A glutamine on one of the target's strands is the landmark of this site, where the backbones of two nanobody loops come to form hydrogen bonds. The target is a GNAT family acetyltransferase from Rhodocyclales.

The target's sequence is: MSDLRLLLASTDAEHCFAQELTKQNMEQLSKRHWGEWRSDVLSAHYPAWINFLISEGSEPIGYVGVEQKGEALSLHNLQIQDKYRNHGIGEWALREIAHQFPSCKSIEGSVFKDNRAVSFFKRQGFDVIGEDEHCLTIQKRT

The starting nanobody is: QVQLVESGGGLVQAGGSLRLSCAASGSILDIGLMGWYRQAPGKQRELVAAITYVGYTSYADSVKGRFTLSRDNAKNTVYLQMNSLKPEDTAVYYCNVKEGGSYWGQGTQVTVSS

Backbone model:
């Protein structure tokens, strides 16, 4: 995994990769908590975000979508293809995205309470700072 | 509430050069991504070039080697140097910034005559 890069998504194929990977990873969680998956809602918000592909060489293997909100970097998506999970890519991606936004003092996100990624984010130094019926609000100071 | 001021468009002969600039105001924070899109008549708006706060750039394949994007973080201003211009570069060029949302300039016309 030494050839990892963040690349700004720019082509229709790259945007499709990011959105389809998000659907693949999140659809069942969304259905469990909200009763549905809404591709149209993702498509409506996606253009306002800063969207990076995680690439190994020339191959896209993941996606990070963020939004700069004041001094916080909102992490809307951190999605890694299933076959590349548990290889340290998520940890690498969080470090690289923090580097891209040095004026932000925190990375913040919302994660479904029963998402397996909760334990990953806690290991990466995120704290739970809030909660609603379905989601935890998490924050890591940077 | 970010306001964008674009300048530098115009008419130029093929092979010539133009320099576009876009100054962002109304934000007290560093802008994470600034760049340029373009839209030719009858075509979809396409990314031309984008640059992150730390200077990471991305270019459309059609402009690599001819266009150079740079930014002055102290002025929140992005510059697009367009060299070796071709008639197919003719389009309205739009500044785009992303900071708490996505903001667009009004567009500046670039026309390259053969």
């Amino acid at each position: 995994m030494s050839d990892l890069r963040l690349l700004l998504a720019s082509t229709d194929a790259e945007h499709c990769f990011a959105q389809e990977l998000t659907k693949q990873n999140m659809e069942q969680l969304s259905k469990r908590h909200w009763g549905e998956w809404r591709s149209d809602v993702l498509s409506a918000h996606y253009p306002a975000w800063i969207n990076f592909l995680i690439s190994e060489g020339s191959e896209p293997i993941g996606y990070v979508g963020v939004e700069q909100k004041g001094e916080a970097l909102s992490l809307h998506n951190l999605q890694i293809q299933d076959k590349y999970r548990n290889h340290g890519i998520g940890e690498w991606a969080l470090r690289e995205i923090a580097h891209q936004f040095p004026s932000c003092k925190s990375i913040e996100g919302s994660v479904f309470k029963d998402n397996r990624a909760v334990s990953f984010f806690k290991r990466q130094g995120f704290d739970v700072i809030g909660e609603d019926e379905h989601c935890l609000t998490i924050q890591k100071r940077t | 509430q970010v306001q964008l001021v674009e300048s530098g468009g115009g008419l130029v002969q093929a092979g010539g050069s133009l320099r576009l600039s876009c100054a962002a105001s109304g934000s007290i924070l560093d802008i994470g991504l600034m760049g340029w899109y373009r839209q030719a008549p009858g075509k979809q708006r396409e990314l031309v070039a984008a640059i992150t706060y730390v200077g990471y750039t991305s270019y459309a394949d059609s402009v690599k080697g001819r266009f150079t994007l740079s930014r002055d973080n102290a002025k929140n201003t992005v510059y697009l140097q367009m060299n070796s211009l071709k008639p197919e570069d003719t389009a309205v060029y739009y500044c785009n910034v992303k900071e708490g949302g996505s903001y667009w300039g009004q567009g500046t016309q670039v026309t390259v005559s053969s």

Numbering is sequential along each chain, not by an antibody scheme. Nothing here is measured: every structure and every effect on binding is a computed prediction.

That glutamine is Gln68. At the start, the binder's CDR1 and CDR3 meet it, with CDR1 also touching the target's Leu8 and Ile50. CDR2 stretches from the target's Leu6 and Leu8 to its Gln100 and Pro102. Each mutant is made from, and compared with, the working design, the best one so far.

## Positions 32 and 33

Is the mutant with G32Q and L33F in CDR1 a stronger binder than the starting design, or a weaker one?

A far weaker one, by prediction, and it is set aside. The binder's Gly32 hydrogen-bonds through its backbone to the target's Gln68, while Leu33 rests against the target's Leu8 and Ile50. The mutant cannot be placed reliably, so its contacts are unknown. Larger side chains may crowd this spot, though either substitution could be responsible.

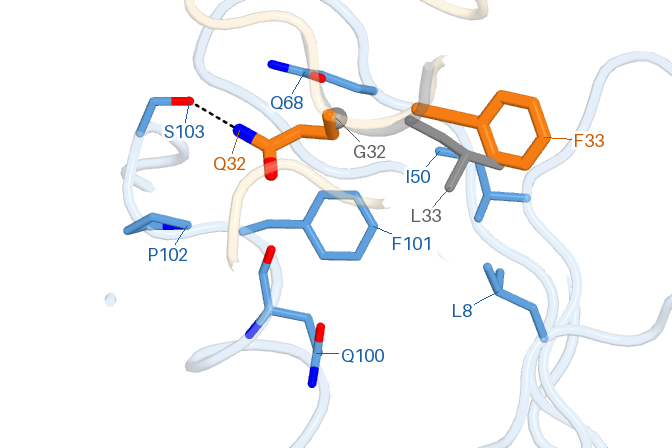
G32Q and L33F near the target's Leu8, Ile50 and Gln68, with old side chains in gray, new ones in orange and target residues in blue. In every panel, a dashed line is a polar contact in that particular model; the text counts only contacts that most of the models share.

## Position 29

Is L29S, in CDR1, bad news for binding?

No, the prediction is good news, and this mutant becomes the working design. Neither leucine nor serine keeps a lasting hold on the target, so contacts do not explain the gain. A smaller side chain may let the loop settle more comfortably.

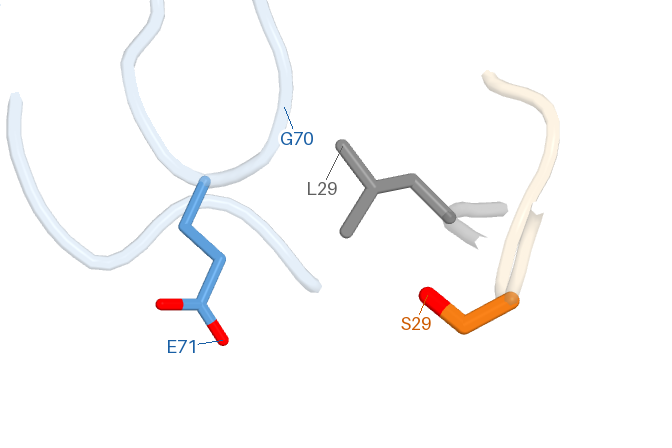
L29S with the target's Gly70 and Glu71.

## Position 100

With G100S in CDR3, does the nanobody hold onto the target as well as before?

Yes, about as well in the model, and the working design keeps its glycine. Both residues form a backbone-to-backbone hydrogen bond with the target's Gln68. That bond needs no side chain, which probably explains why a small one makes little difference.

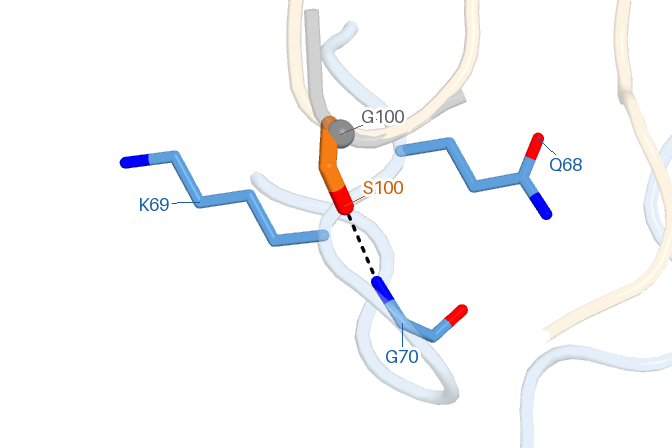
G100S beside the target's Gln68, Lys69 and Gly70.

## Positions 58 and 99

Do S58A in CDR2 and E99Y in CDR3 together improve recognition of the target?

Yes, predicted recognition improves, and both are carried forward. The binder's Ala58 lies against the target's Leu8 as serine did, offering a nonpolar partner to a nonpolar side chain. Its Tyr99 keeps the glutamate's contact with the target's Gln68 but gives up a hydrogen bond to the backbone of Gly70. An aromatic ring may cover the glutamine better, but the credit cannot be divided between the substitutions.

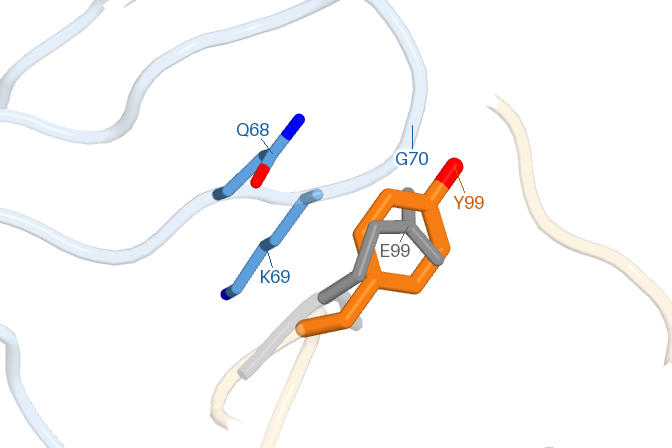
E99Y beside the target's Gln68, Lys69 and Gly70.

## Position 31

Which binds more strongly, the working design or its CDR1 mutant I31R?

The working design, by a large predicted margin. The binder's Ile31 only grazes the target's Gln68, whereas arginine lies against both Gln68 and Ser103, and the binder's Tyr99 gains a hydrogen bond to the target's Gly70 backbone. However, the binder's Asp30 loses its backbone bond to Gln68 and its packing against Ser103, and its Thr52 parts from the target's Phe52. The long, charged side chain seems to make its contacts by displacing others.

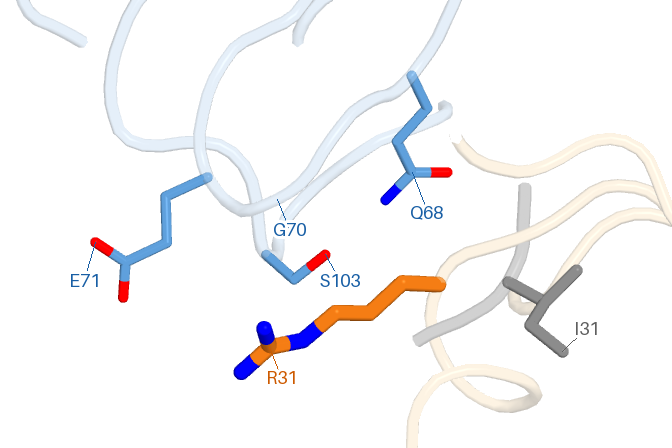
I31R among the target's Gln68, Gly70, Glu71 and Ser103.

## Positions 52 and 53

Do T52H and Y53L in CDR2 make a stronger binder or a weaker one?

A much weaker one is predicted, and neither is kept. The binder's Thr52 touches the target's Phe52 and hydrogen-bonds to Gln100, while its Tyr53 leans on the target's Pro102, a pairing that often suits aromatic rings. The model finds no dependable placement for the mutant. Histidine may be too bulky, or the tyrosine ring may be missed.

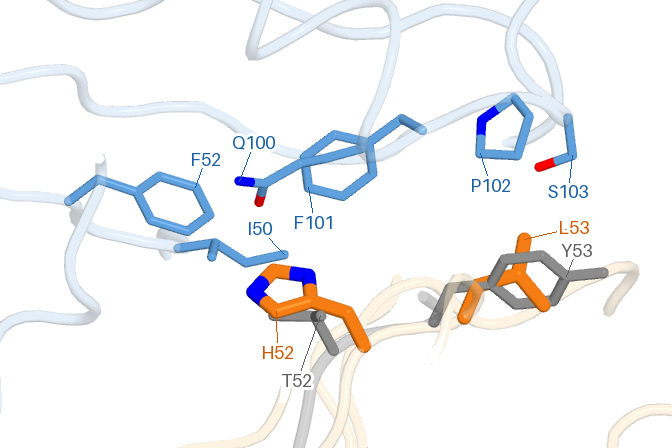
T52H and Y53L near the target's Phe52, Gln100 and Pro102.

## Position 101

Is G101Y, in CDR3, bad news for binding?

Yes, predicted binding falls, so glycine stays. The binder's Gly101 brushes the target's Ala48 and Glu67, and tyrosine finds no regular partner. Elsewhere, the binder's Tyr56 trades the target's Leu7 for Gln100, and its Lys98 gains a hydrogen bond to the backbone of the target's Trp49. Perhaps the loop needs glycine's flexibility, and the ring offers nothing in return.

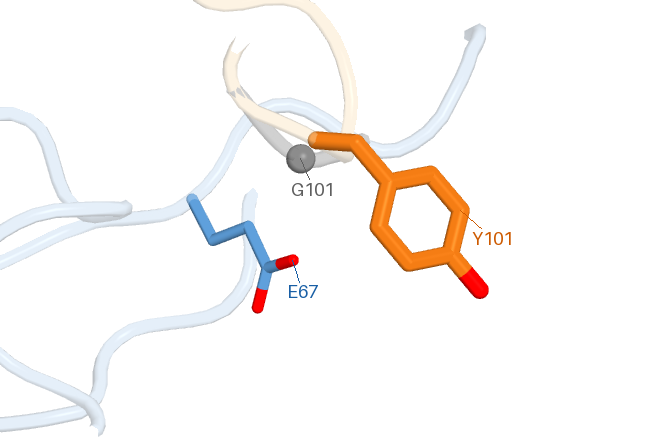
G101Y with the target's Glu67.

## Position 31 again

With I31T in CDR1, does the nanobody hold on as well as before?

No, it is predicted to hold on less well, and Ile31 remains. Threonine skims the target's Gln68 just as isoleucine does, so the contacts give no reason. Since arginine also fares badly here, the hydrophobic isoleucine may help support the binder's own loop.

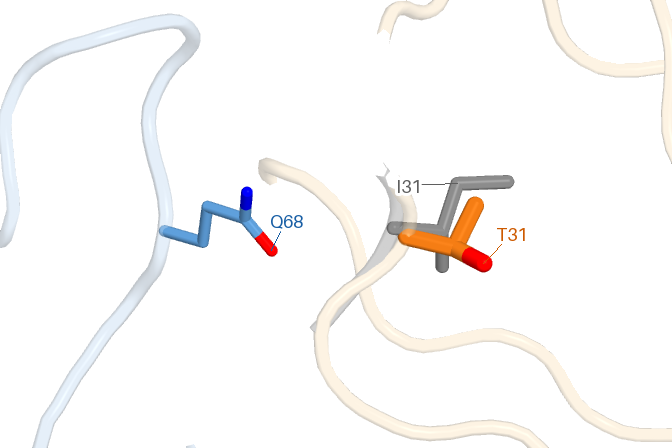
I31T next to the target's Gln68.

## Position 52 again

Does T52N, in CDR2, improve recognition of the target?

No, modelled recognition worsens, and threonine is retained. Asparagine preserves the hydrogen bond to the target's Gln100 but loses touch with the target's Phe52, while the binder's Tyr56 shifts from the target's Leu7 toward Gln100. Threonine probably suits this spot because it offers both a hydroxyl for the glutamine and a methyl for the aromatic ring.

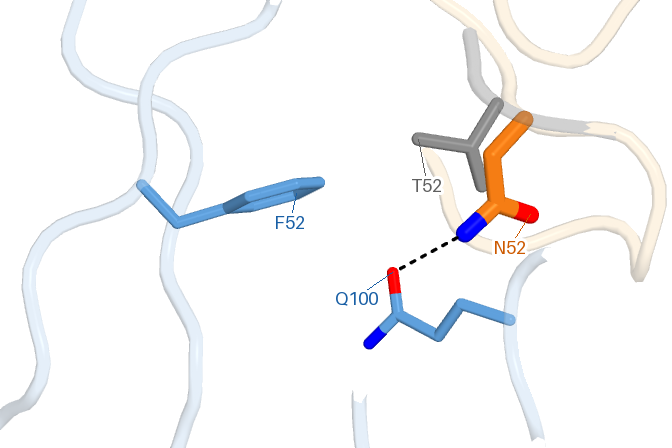
T52N with the target's Phe52 and Gln100.

## Position 29 again

Which binds more strongly, the working design or its CDR1 mutant S29V?

Neither; they look about equivalent in the prediction, and serine stays. In the working design the binder's Ser29 makes glancing contact with the target's Ser103, and valine is similarly faint against Ser103 and Gln68. Because nonpolar valine does as well, serine's earlier advantage over leucine seems more a matter of size than of polarity.

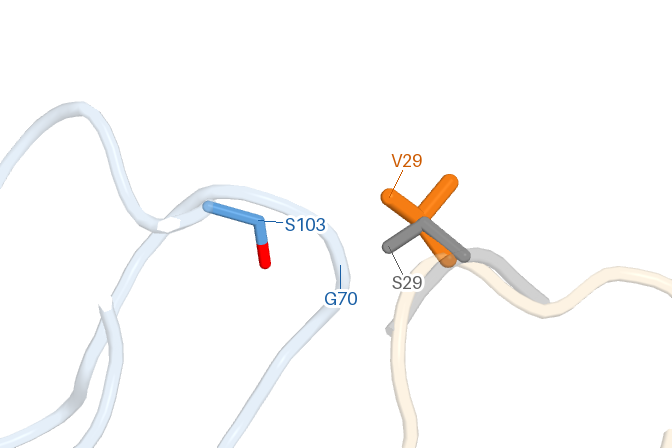
S29V near the target's Gly70 and Ser103.

## Positions 52 and 56

Is the mutant with T52D and Y56R in CDR2 a stronger binder or a weaker one?

A far weaker one, the model predicts, and both are dropped. The binder's Asp52 still hydrogen-bonds to the target's Gln100 and touches Leu8, but leaves Phe52. Its Tyr56 had lain against the target's Leu7 and Leu8, hydrogen-bonding to the Leu8 backbone. Arginine instead touches Leu6, bonds to Gln100 and forms a salt bridge with the target's Glu96. The binder's Ala58 also loses Leu8. The new polar contacts apparently cannot repay the cost of charges beside a hydrophobic patch, though neither substitution can be blamed alone.

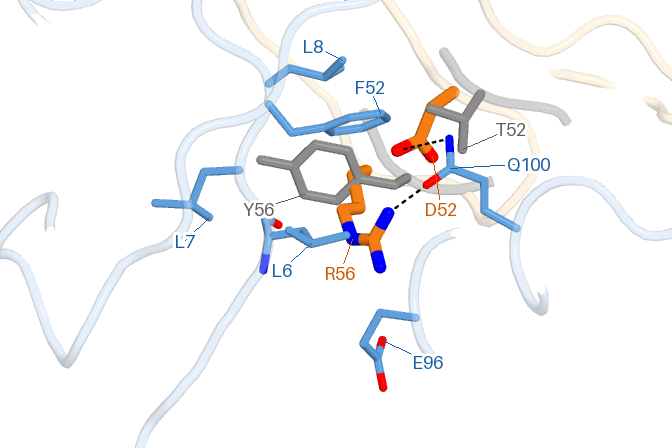
Y56R and T52D among the target's Leu6, Leu7, Leu8, Phe52, Glu96 and Gln100.

## Position 56

Is Y56L, in CDR2, bad news for binding?

No, it is very good news: predicted binding rises sharply, and this mutant becomes the working design. Leucine gives up the tyrosine's hydrogen bond to the backbone of the target's Leu8, keeps contact with Leu7 and Leu8, and adds the target's Phe52. A compact, branched hydrocarbon seems to fit this greasy patch well enough to outweigh the lost bond.

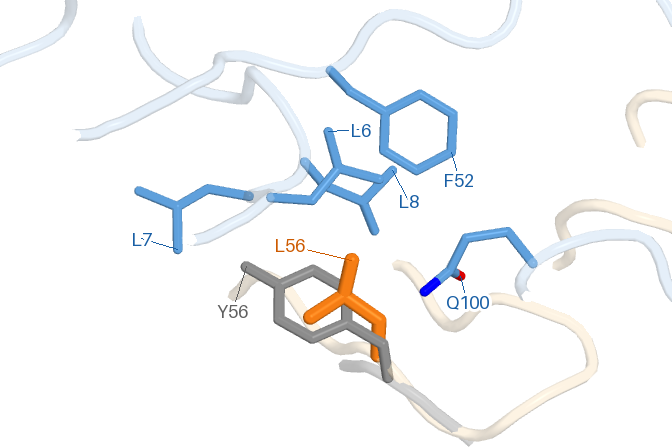
Y56L with the target's Leu6, Leu7, Leu8, Phe52 and Gln100.

## Position 30

With D30L in CDR1, does the nanobody hold on as well as before?

No, its computed hold is weaker, so aspartate stays. Both residues touch the target's Ser103 and bond through their backbone to Gln68. Aspartate's side chain also hydrogen-bonds to Ser103, which leucine can do only through its backbone. The binder's Tyr99 gains contact with the target's Gly70, but that does not make up the loss. This polar corner appears to prefer a polar side chain.

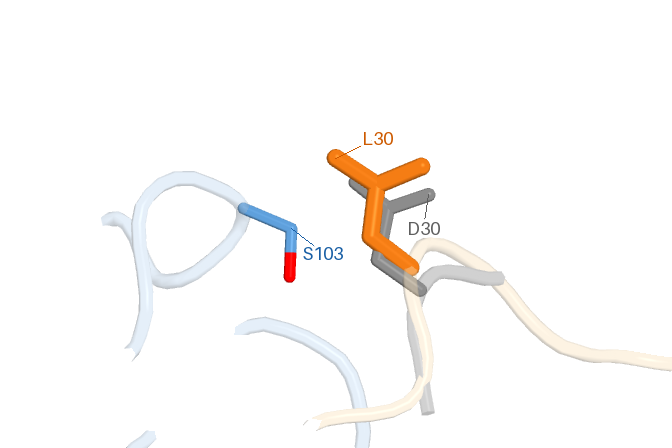
D30L beside the target's Ser103.

## Positions 56 and 99

Do L56Y in CDR2 and Y99E in CDR3, both returns to starting residues, improve recognition?

No, predicted recognition worsens greatly, and the working design stands. The binder's Tyr56 touches the target's Leu7 and Leu8 but misses Phe52, and its Glu99 only brushes the target's Gln68 and Gly70, where tyrosine sat against Gln68. The result agrees with leucine's advantage at position 56, so it cannot establish how much position 99 matters.

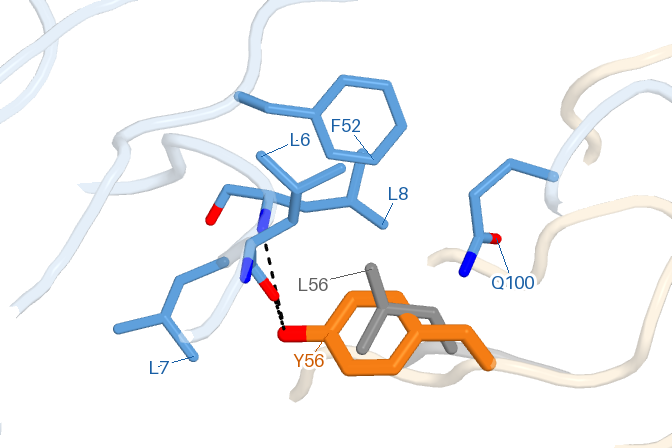
L56Y with the target's Leu6, Leu7, Leu8, Phe52 and Gln100.

## Positions 58 and 98

Which binds more strongly, the working design or the mutant with A58M in CDR2 and K98D in CDR3?

The working design is predicted to be far stronger, and it is kept. The binder's Met58 retains the target's Leu8 and adds Ser10. Its Lys98 had stretched along the target's Trp49 and Ile50 and hydrogen-bonded to the Pro47 backbone, whereas aspartate just grazes Ala48 and Gln68. The binder's Asp30 also loses its hydrogen bond to the target's Ser103, while Tyr99 picks up Gly70. Aspartate is short and cannot donate to a backbone carbonyl, making it the likelier cause, although methionine is not tested alone.

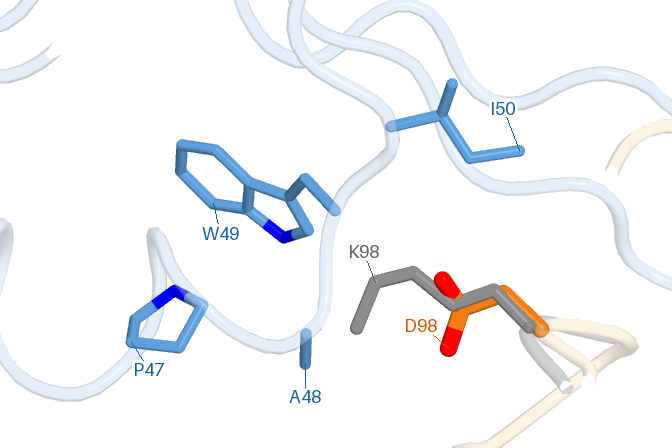
K98D near the target's Pro47, Ala48, Trp49 and Ile50.

## Position 57

Does T57V, in CDR2, make a stronger binder or a weaker one?

Neither; predicted binding is about the same, and threonine stays. The two side chains have similar shapes, and both residues hardly reach the target's Leu8, so exchanging a hydroxyl for a methyl probably changes little at the interface.

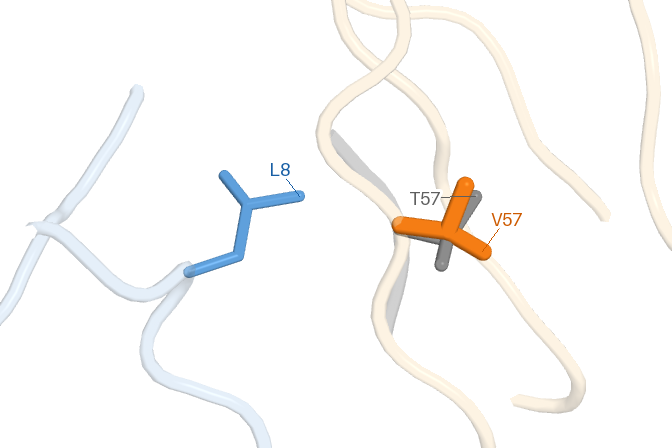
T57V near the target's Leu8.

## What the target asks of a binder

The best design overall carries L29S, Y56L, S58A and E99Y, and is predicted to bind far better than the start, with a confidently modelled interface.

Its sequence is: QVQLVESGGGLVQAGGSLRLSCAASGSISDIGLMGWYRQAPGKQRELVAAITYVGLTAYADSVKGRFTLSRDNAKNTVYLQMNSLKPEDTAVYYCNVKYGGSYWGQGTQVTVSS

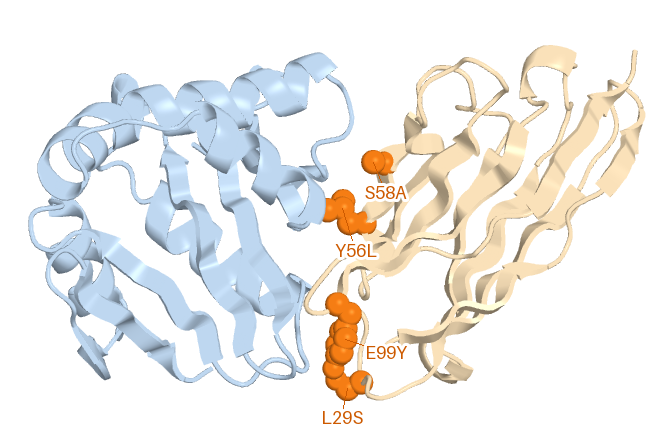
The whole final complex, with the target in pale blue, the binder in pale orange and side chains that differ from the start as orange spheres.

The predictions favor compact, nonpolar cover for the target's Leu7, Leu8 and Phe52, above all leucine at binder position 56, with Leu33 and Ala58 also meeting Leu8. Threonine at binder position 52 links this patch to the target's Gln100, and the binder's Tyr53 and Val54 lie against the target's Pro102.

Around the target's Gln68, they favor preserving the backbone hydrogen bonds from binder positions 30, 32 and 100. The preferred binder side chains are aspartate at 30 for the target's Ser103, isoleucine at 31, a small residue at 29 and glycine at 101. Support for Tyr99, like that for Ala58, comes only from paired substitutions. The binder's long Lys98 appears well suited to the target's Pro47, Trp49 and Ile50.

The predictions argue against adding bulk at binder positions 32 and 33 together, placing charges beside the hydrophobic patch, and accepting new contacts at the expense of those already in place.